Interviewer: The target is a bacterial transcriptional regulator of the ArsR family, and the binder is an 85-residue minibinder.

Target sequence: MTEQEAVEFGKAVGDLTRQRILRFCCCTPKSVGDIAKQVEVRQPTASHHLAILEKAKLVERDQHGKVVYYQVNQERMANCCGALMMNLAPEDSTTQAFQAHCCEC

Starting binder sequence: SNSIILFIFIWQIRYIISKFKGLPDLAERLDEVAEMLDNGGDEEEIRKDLKEVAEELLKVVEKKPDSERNRNFKKILKAIIKNLS

Modelled complex:
Amino acid sequence: MTEQEAVEFGKAVGDLTRQRILRFCCCTPKSVGDIAKQVEVRQPTASHHLAILEKAKLVERDQHGKVVYYQVNQERMANCCGALMMNLAPEDSTTQAFQAHCCEC
Amino acid sequence: SNSIILFIFIWQIRYIISKFKGLPDLAERLDEVAEMLDNGGDEEEIRKDLKEVAEELLKVVEKKPDSERNRNFKKILKAIIKNLS
């Protein structure tokens, strides 16, 4: 992952609403309506946040009939988190442990 | 900021949990820690609770067959635990 990609990841997750969306969608697909309700915003606002996350490839969109679902790509999240840590604290021993993990991005 | 580092640790731990069966209690405890972080909870309590989750997960990984992946998971968990100490 390039330094620029790590910066873009940081921008994508540097928002409290998007962090809440990611946590809610971590493990099972969630509809846009359920996401909006969970994070207490209107659906257009939730869709805006989801578009940002999808552009960063942190969530995967899946349509089942008329309903659109989103789920976090956990592997991408873990790899991007490690890359961001390398930008923020390159000398930290924790960052060195993440380097082996991140190389499979 | 300290909150982004804790966010990073939570996602690293969540990913590791997802690779093993039978950890629903640990996953639930991690979700509780993540909720405290999302709600602006006490940082020292979050660090303590996250450290406990990581320590329990490390015990689980240490019992798994040796592999490059599992060795990497142990390295990551040990580094997180050290940072949270």

How does the starting design sit?

Designer: Binder helix 1 lays I4, F7, I8, F9, W11 and Y15 across a largely hydrophobic surface that includes target M77, C81, L84 and F98. Helix 2 faces target R20 and R23, while helix 4 meets target T94, A97, F98 and H101. The structures are computed, and each effect comes from a prediction model's rating of the interface, with nothing measured.

Interviewer: Each step modifies the parent, the best design so far. What does W11N+E35M do?

Designer: Binder W11 lies against target L22, C26, V72, M77 and C81, and E35 against target R23. The variant ranks lower and has no reliable placement. Small, polar asparagine probably cannot fill tryptophan's hydrophobic site, though E35M may contribute.

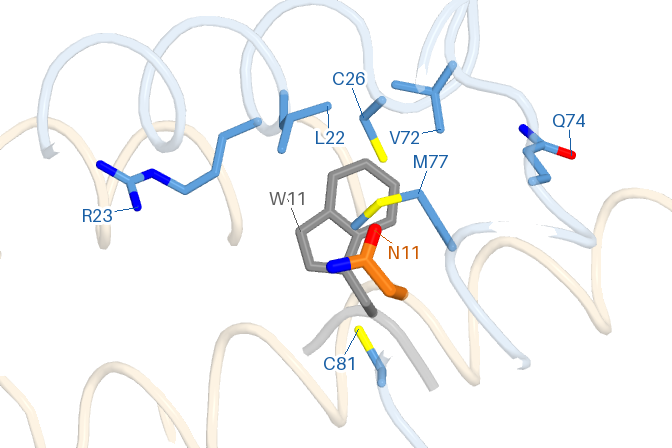
W11N near target L22, C26, V72 and M77, with the old side chain gray, the new one orange and target residues blue. These views use one predicted model apiece and draw its polar contacts as dashes; the description keeps to bonds found in a majority of the models.

Interviewer: And F7M+F73Y+K75R?

Designer: F7 contacts target V13, Q19 and M77. On helix 4, F73 meets target H101 and K75 grazes A97. The modelled interaction gets weaker, and the binding mode is uncertain. Flexible methionine may fill the site less well than a flat ring, but the substitutions cannot be separated.

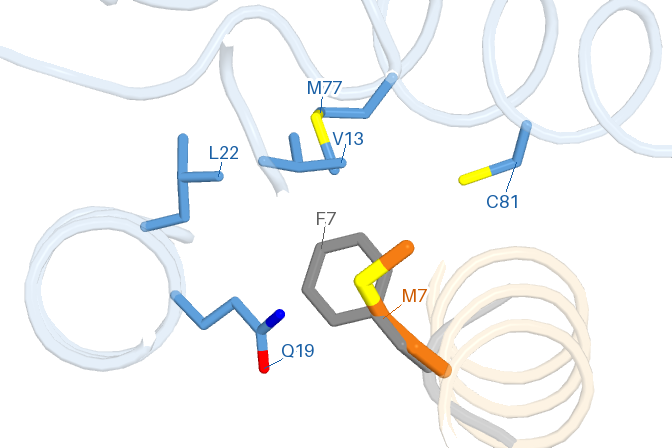
F7M with target V13, Q19 and M77.

Interviewer: What about F7L+Q12D+N72R?

Designer: Besides F7, this replaces Q12, which hydrogen-bonds to the target's A78 backbone and touches F98, and N72, which skims target A100. It underperforms in silico, with no dependable pose. Aspartate is shorter and cannot donate that hydrogen bond, a plausible cost alongside the missing ring.

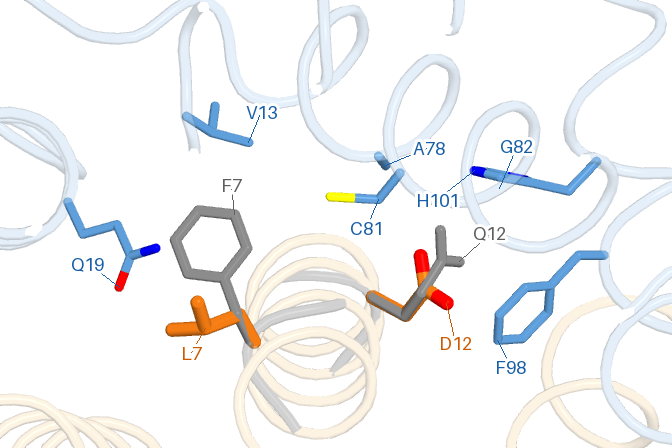
F7L+Q12D laid onto the parent's pose, near target V13, Q19, A78 and F98.

Interviewer: Suppose the substitutions are W11Q+Q12H+E35Q.

Designer: W11 and Q12 sit in the middle of the helix 1 contact, and E35 lies by target R23. The combination is expected to hurt, and its placement is unresolved. Again a polar amide replaces tryptophan, suggesting a need for hydrophobic bulk, though position 35 also changes both times.

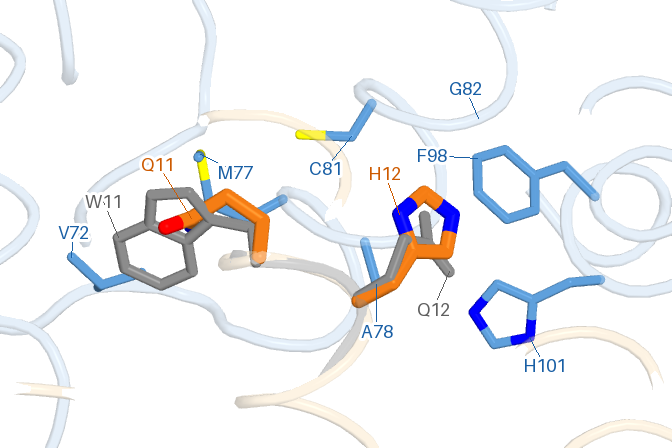
W11Q+Q12H overlaid on the parent's pose, with target V72, M77, A78 and F98.

Interviewer: How does I4M+A79R fare?

Designer: I4 touches target L84, while A79 rests against target T94 and makes a backbone hydrogen bond with it. The pair is predicted to bind worse, without a trustworthy pose. Arginine may be too large for alanine's place, but its effect is not isolated.

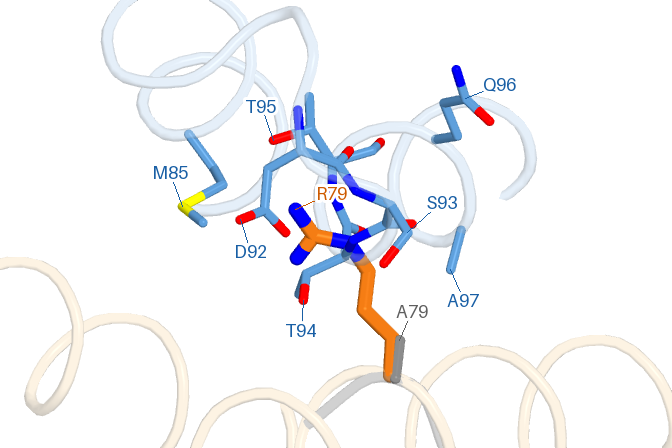
A79R placed on the parent's pose, near target D92, T94 and A97.

Interviewer: Take E35N+I76L.

Designer: E35 adjoins target R23, and I76 nestles among target A97, F98 and H101. This ranks lower, with uncertain geometry. Losing a negative charge near arginine could matter, as could leucine's different branching.

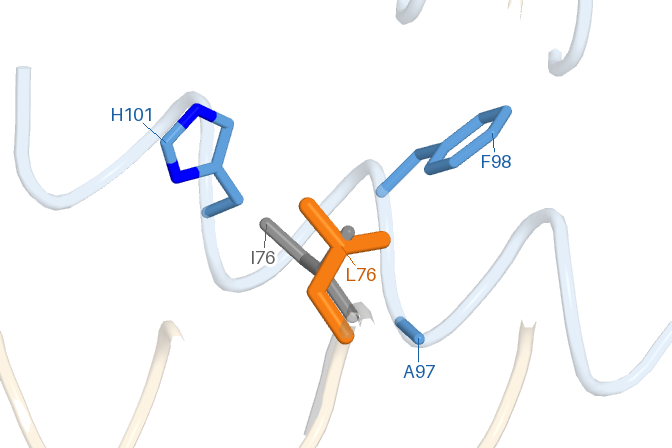
I76L beside target A97, F98 and H101.

Interviewer: What happens with F9E+Q12K+A34W?

Designer: F9 covers target T94 and F98, Q12 bonds to the target's A78 backbone, and A34 touches target R23. The modelled interaction weakens, and no clear arrangement emerges. Charges around target F98 are probably costly to bury, and tryptophan may crowd R23.

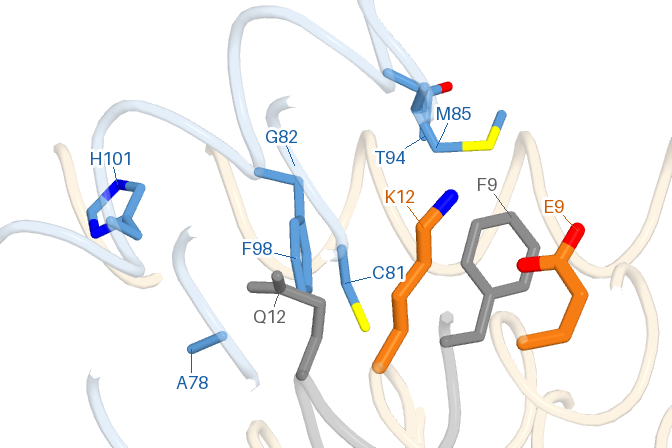
Q12K and F9E near target A78, T94 and F98.

Interviewer: And D38E+K75E?

Designer: D38 touches target R20 and forms a salt bridge with R23, while K75 only brushes target A97. This variant is predicted to bind far better and becomes the parent. E38 keeps the salt bridge, lies along both arginines and adds a backbone hydrogen bond with R20. E75 reaches target H101.

Elsewhere, binder D31 gains a salt bridge to target R23 and N39 a hydrogen bond to R20, while binder S18 loses its bond to target Q74. Glutamate's extra reach may seat helix 2 better, though the charge reversal at 75 could share the credit.

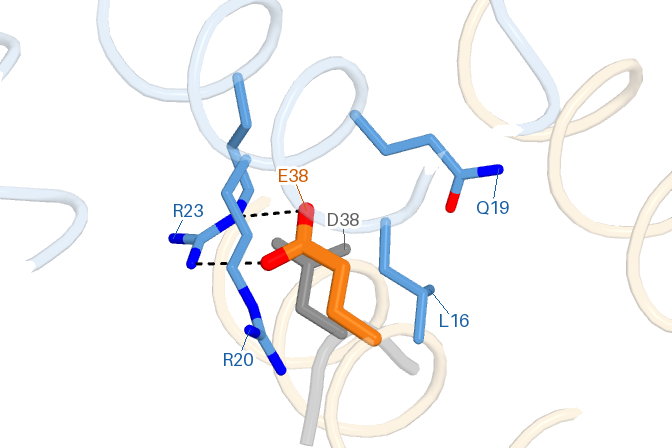
D38E with target L16, Q19, R20 and R23.

Interviewer: From that parent, what does F7Y+E75Q do?

Designer: F7 now touches target C81 as well as V13, Q19 and M77, and E75 contacts target H101. The variant ranks far lower and cannot be placed reliably. Tyrosine's hydroxyl may not suit the mostly nonpolar site, or the charge at 75 may matter.

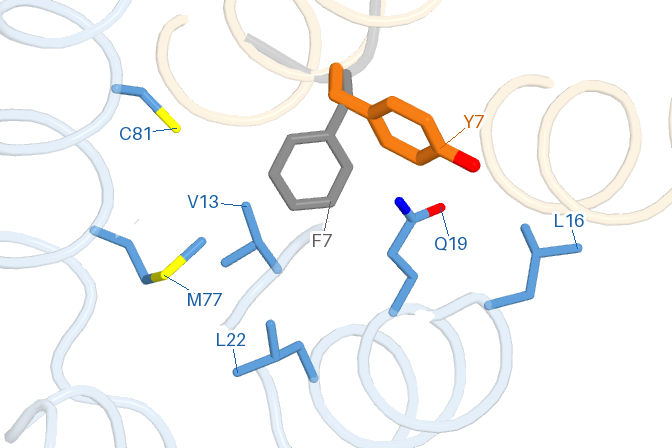
F7Y superimposed on the parent's pose, among target V13, Q19, M77 and C81.

Interviewer: What about D31I+E38Y?

Designer: Both original residues form salt bridges with target R23. The modelled interaction gets much weaker, leaving the pose in doubt. Neither replacement is charged, so the arginine presumably loses both partners.

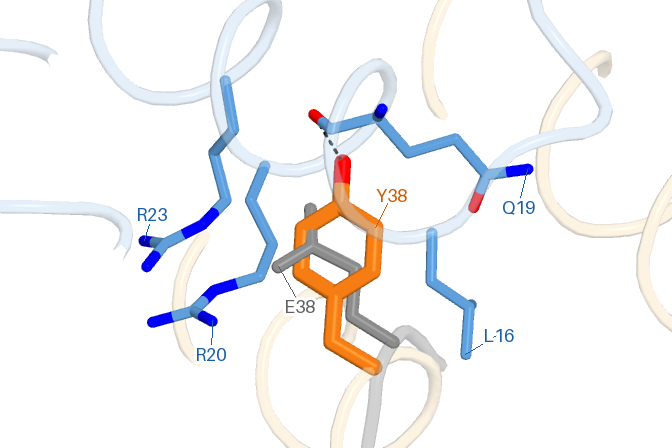
E38Y near target R20 and R23.

Interviewer: How about N72L+I80K on helix 4?

Designer: In this parent N72 hydrogen-bonds to target H101, and I80 leans on target F98. The pair underperforms badly in silico. L72 touches A97 and H101 without the hydrogen bond, and K80 leaves F98, merely grazing target T94. Helix 1 also loses contacts with target C81, M85 and L88. Lysine at the hydrophobic patch may unsettle the neighboring helix, although L72 could contribute.

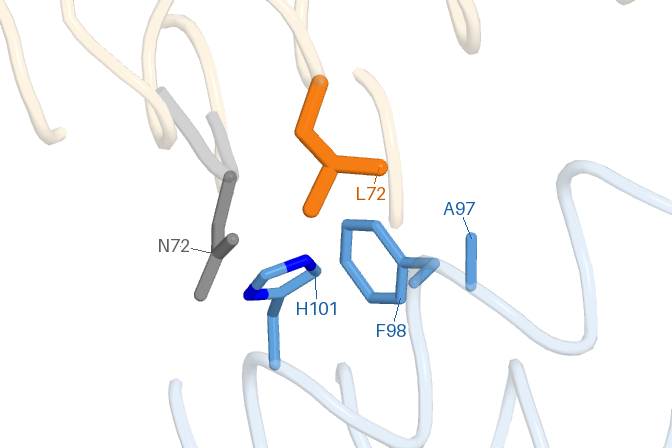
N72L with target A97, F98 and H101.

Interviewer: Consider F7V+E38R.

Designer: F7 sits by target V13 and M77, and E38 pairs with target R23. Predicted binding is far worse, with no settled pose. Valine likely leaves a gap, while R38 would bring a positive charge up to the target's arginines.

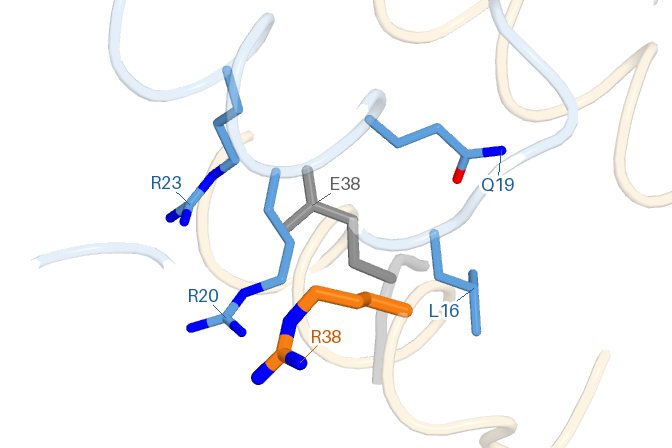
E38R beside target R20 and R23.

Interviewer: And D31E+N83D?

Designer: D31 rests against target R23 in a salt bridge, and N83 hydrogen-bonds to target D92. This ranks much lower. E31 keeps the salt bridge but not the close packing, and D83 has no lasting target contact. Binder F7, E35 and N39 lose their links to target C81, R23 and R20, respectively. D83 probably repels D92, and the longer E31 may shift helix 2.

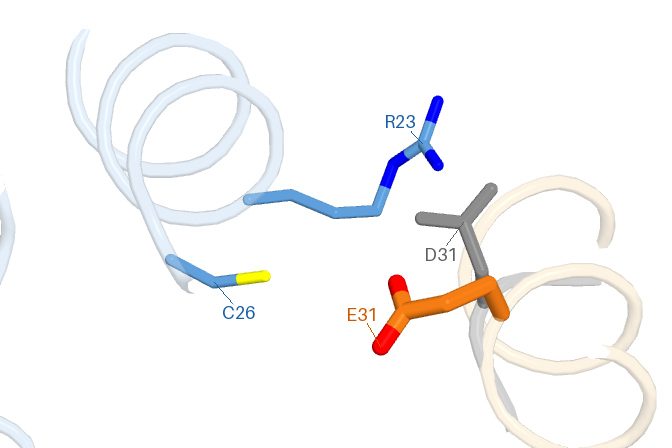
D31E near target R23 and C26.

Interviewer: What follows from A34L+E38D?

Designer: A34 is just within reach of target R23, while E38 engages both R20 and R23. The pair is expected to hurt greatly, and the placement is unreliable. Returning to aspartate keeps the charge, so side-chain length may matter, but leucine could also crowd R23.

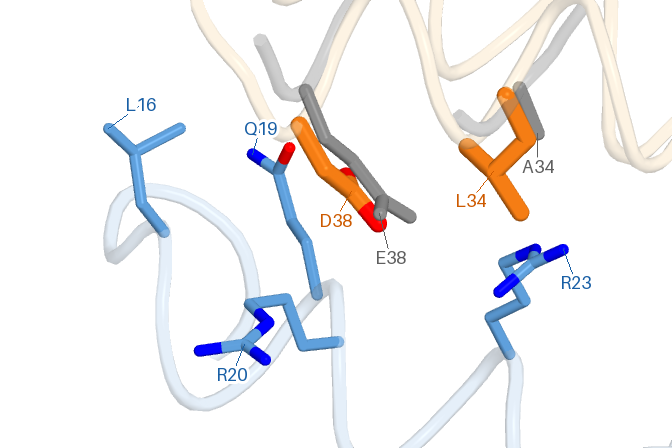
E38D+A34L with target L16, Q19, R20 and R23.

Interviewer: What does I4M+R14Y+A34G do?

Designer: I4 contacts target L84 and L88, R14 meets target C26, and A34 skims target R23. The modelled interaction gets stronger, so this becomes the parent. M4 keeps the same partners, G34 remains marginal, and Y14 spans target C26 and C27. Binder W11, Q12 and I76 add packing with target R23, A78 and A97, respectively.

An aromatic ring may cover the cysteine loop better, though no substitution is isolated. M4 also appeared in the weaker I4M+A79R, which casts suspicion on that arginine, albeit in another parent.

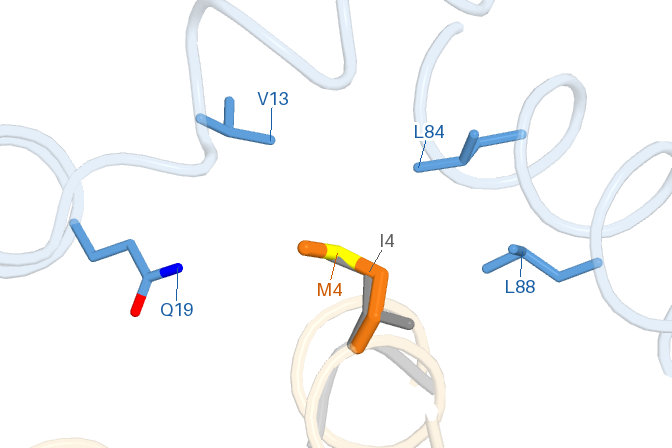
I4M near target L84 and L88.

Interviewer: From there, how does I8H+Y14W+E35Y fare?

Designer: I8 sits among target C81, L84, M85 and F98, Y14 on the target's cysteine loop, and E35 by target R23. It is predicted to bind much worse, with an uncertain pose. Polar histidine seems ill suited to so hydrophobic a site, and the bulkier rings at 14 and 35 may add strain.

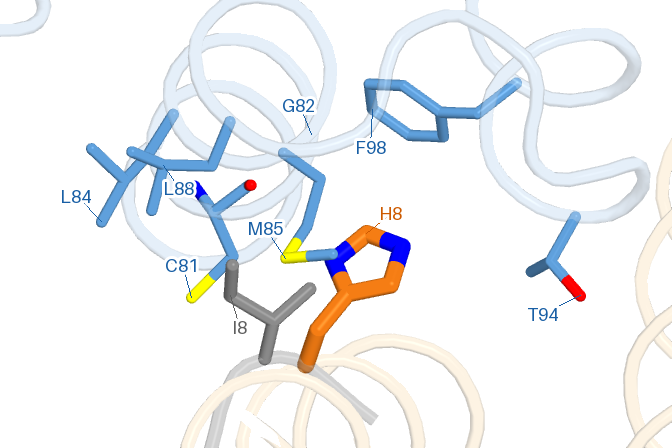
I8H among target C81, L84, M85 and F98.

Interviewer: And Y14I+A79L?

Designer: Y14 covers target C26 and C27, and A79 lies against target T94. The variant ranks far lower and lacks a dependable placement. Isoleucine may cover less of the loop, and leucine, like arginine earlier, may be too big at 79.

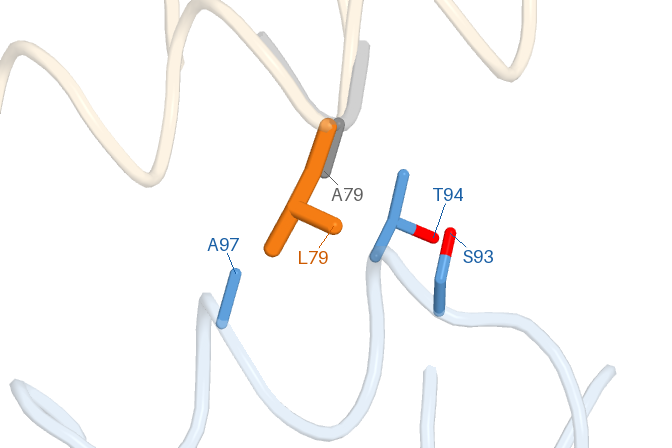
A79L laid onto the parent's pose, beside target S93, T94 and A97.

Interviewer: What about E35R+E38A?

Designer: E35 touches target R23, while E38 contacts target L16 and R20 and keeps its salt bridge with R23. The modelled interaction becomes far weaker. R35 and A38 make only glancing contacts, the salt bridge from 38 disappears, and the recent packing of Q12 on target A78 and I76 on A97 is lost. Removing acids while adding a positive charge probably spoils the match to the arginines.

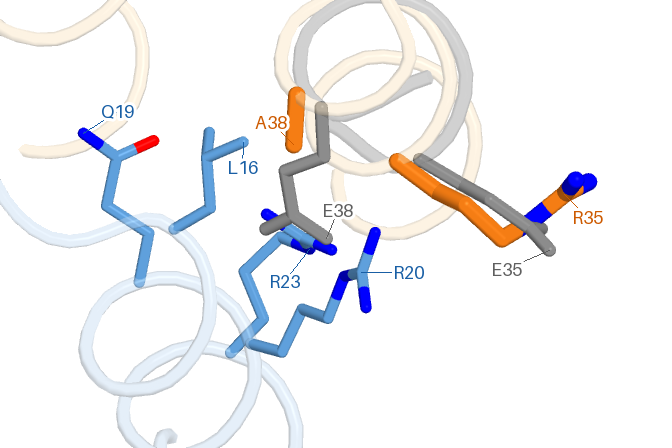
E38A+E35R near target L16, Q19, R20 and R23.

Interviewer: Which design comes out best overall?

Designer: The one carrying I4M+R14Y+A34G+D38E+K75E. It ranks far higher than the start, and its predicted interface is confident.

Final binder sequence: SNSMILFIFIWQIYYIISKFKGLPDLAERLDEVGEMLENGGDEEEIRKDLKEVAEELLKVVEKKPDSERNRNFKEILKAIIKNLS

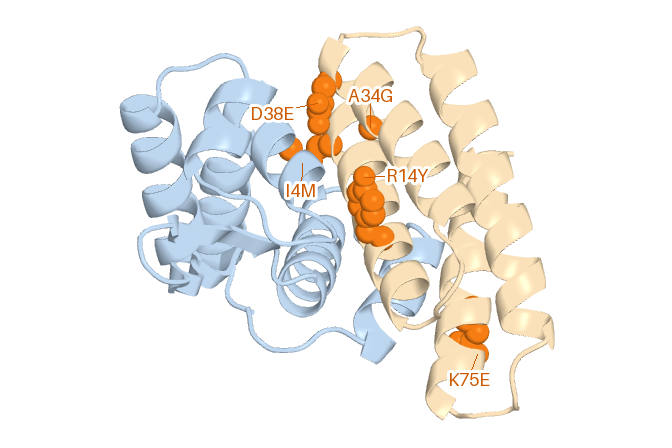
The final complex, with the target pale blue, the binder pale orange and side chains that differ from the start as orange spheres.

Interviewer: So what does this target want from a binder?

Designer: The predictions favor a hydrophobic helix 1, with F7, I8, F9 and W11 covering the surface around target M77, C81, M85 and F98. Q12 supplies a hydrogen bond to the target's A78 backbone, and M4 and Y14 fit at the edges. Helix 2 is best acidic, with D31, E35 and especially E38 facing the target's arginines, and a small residue at 34. On helix 4, they favor hydrophobic I76 and I80 against target F98, small A79 by T94, N72 and E75 near H101, and neutral N83 by D92.

They disfavor polar or charged groups in the hydrophobic patch, replacing F7 or W11, bulk at 34 or 79, positive charge facing target R20 and R23, and an acid facing target D92. Because every step combines substitutions, each single-position preference remains an inference.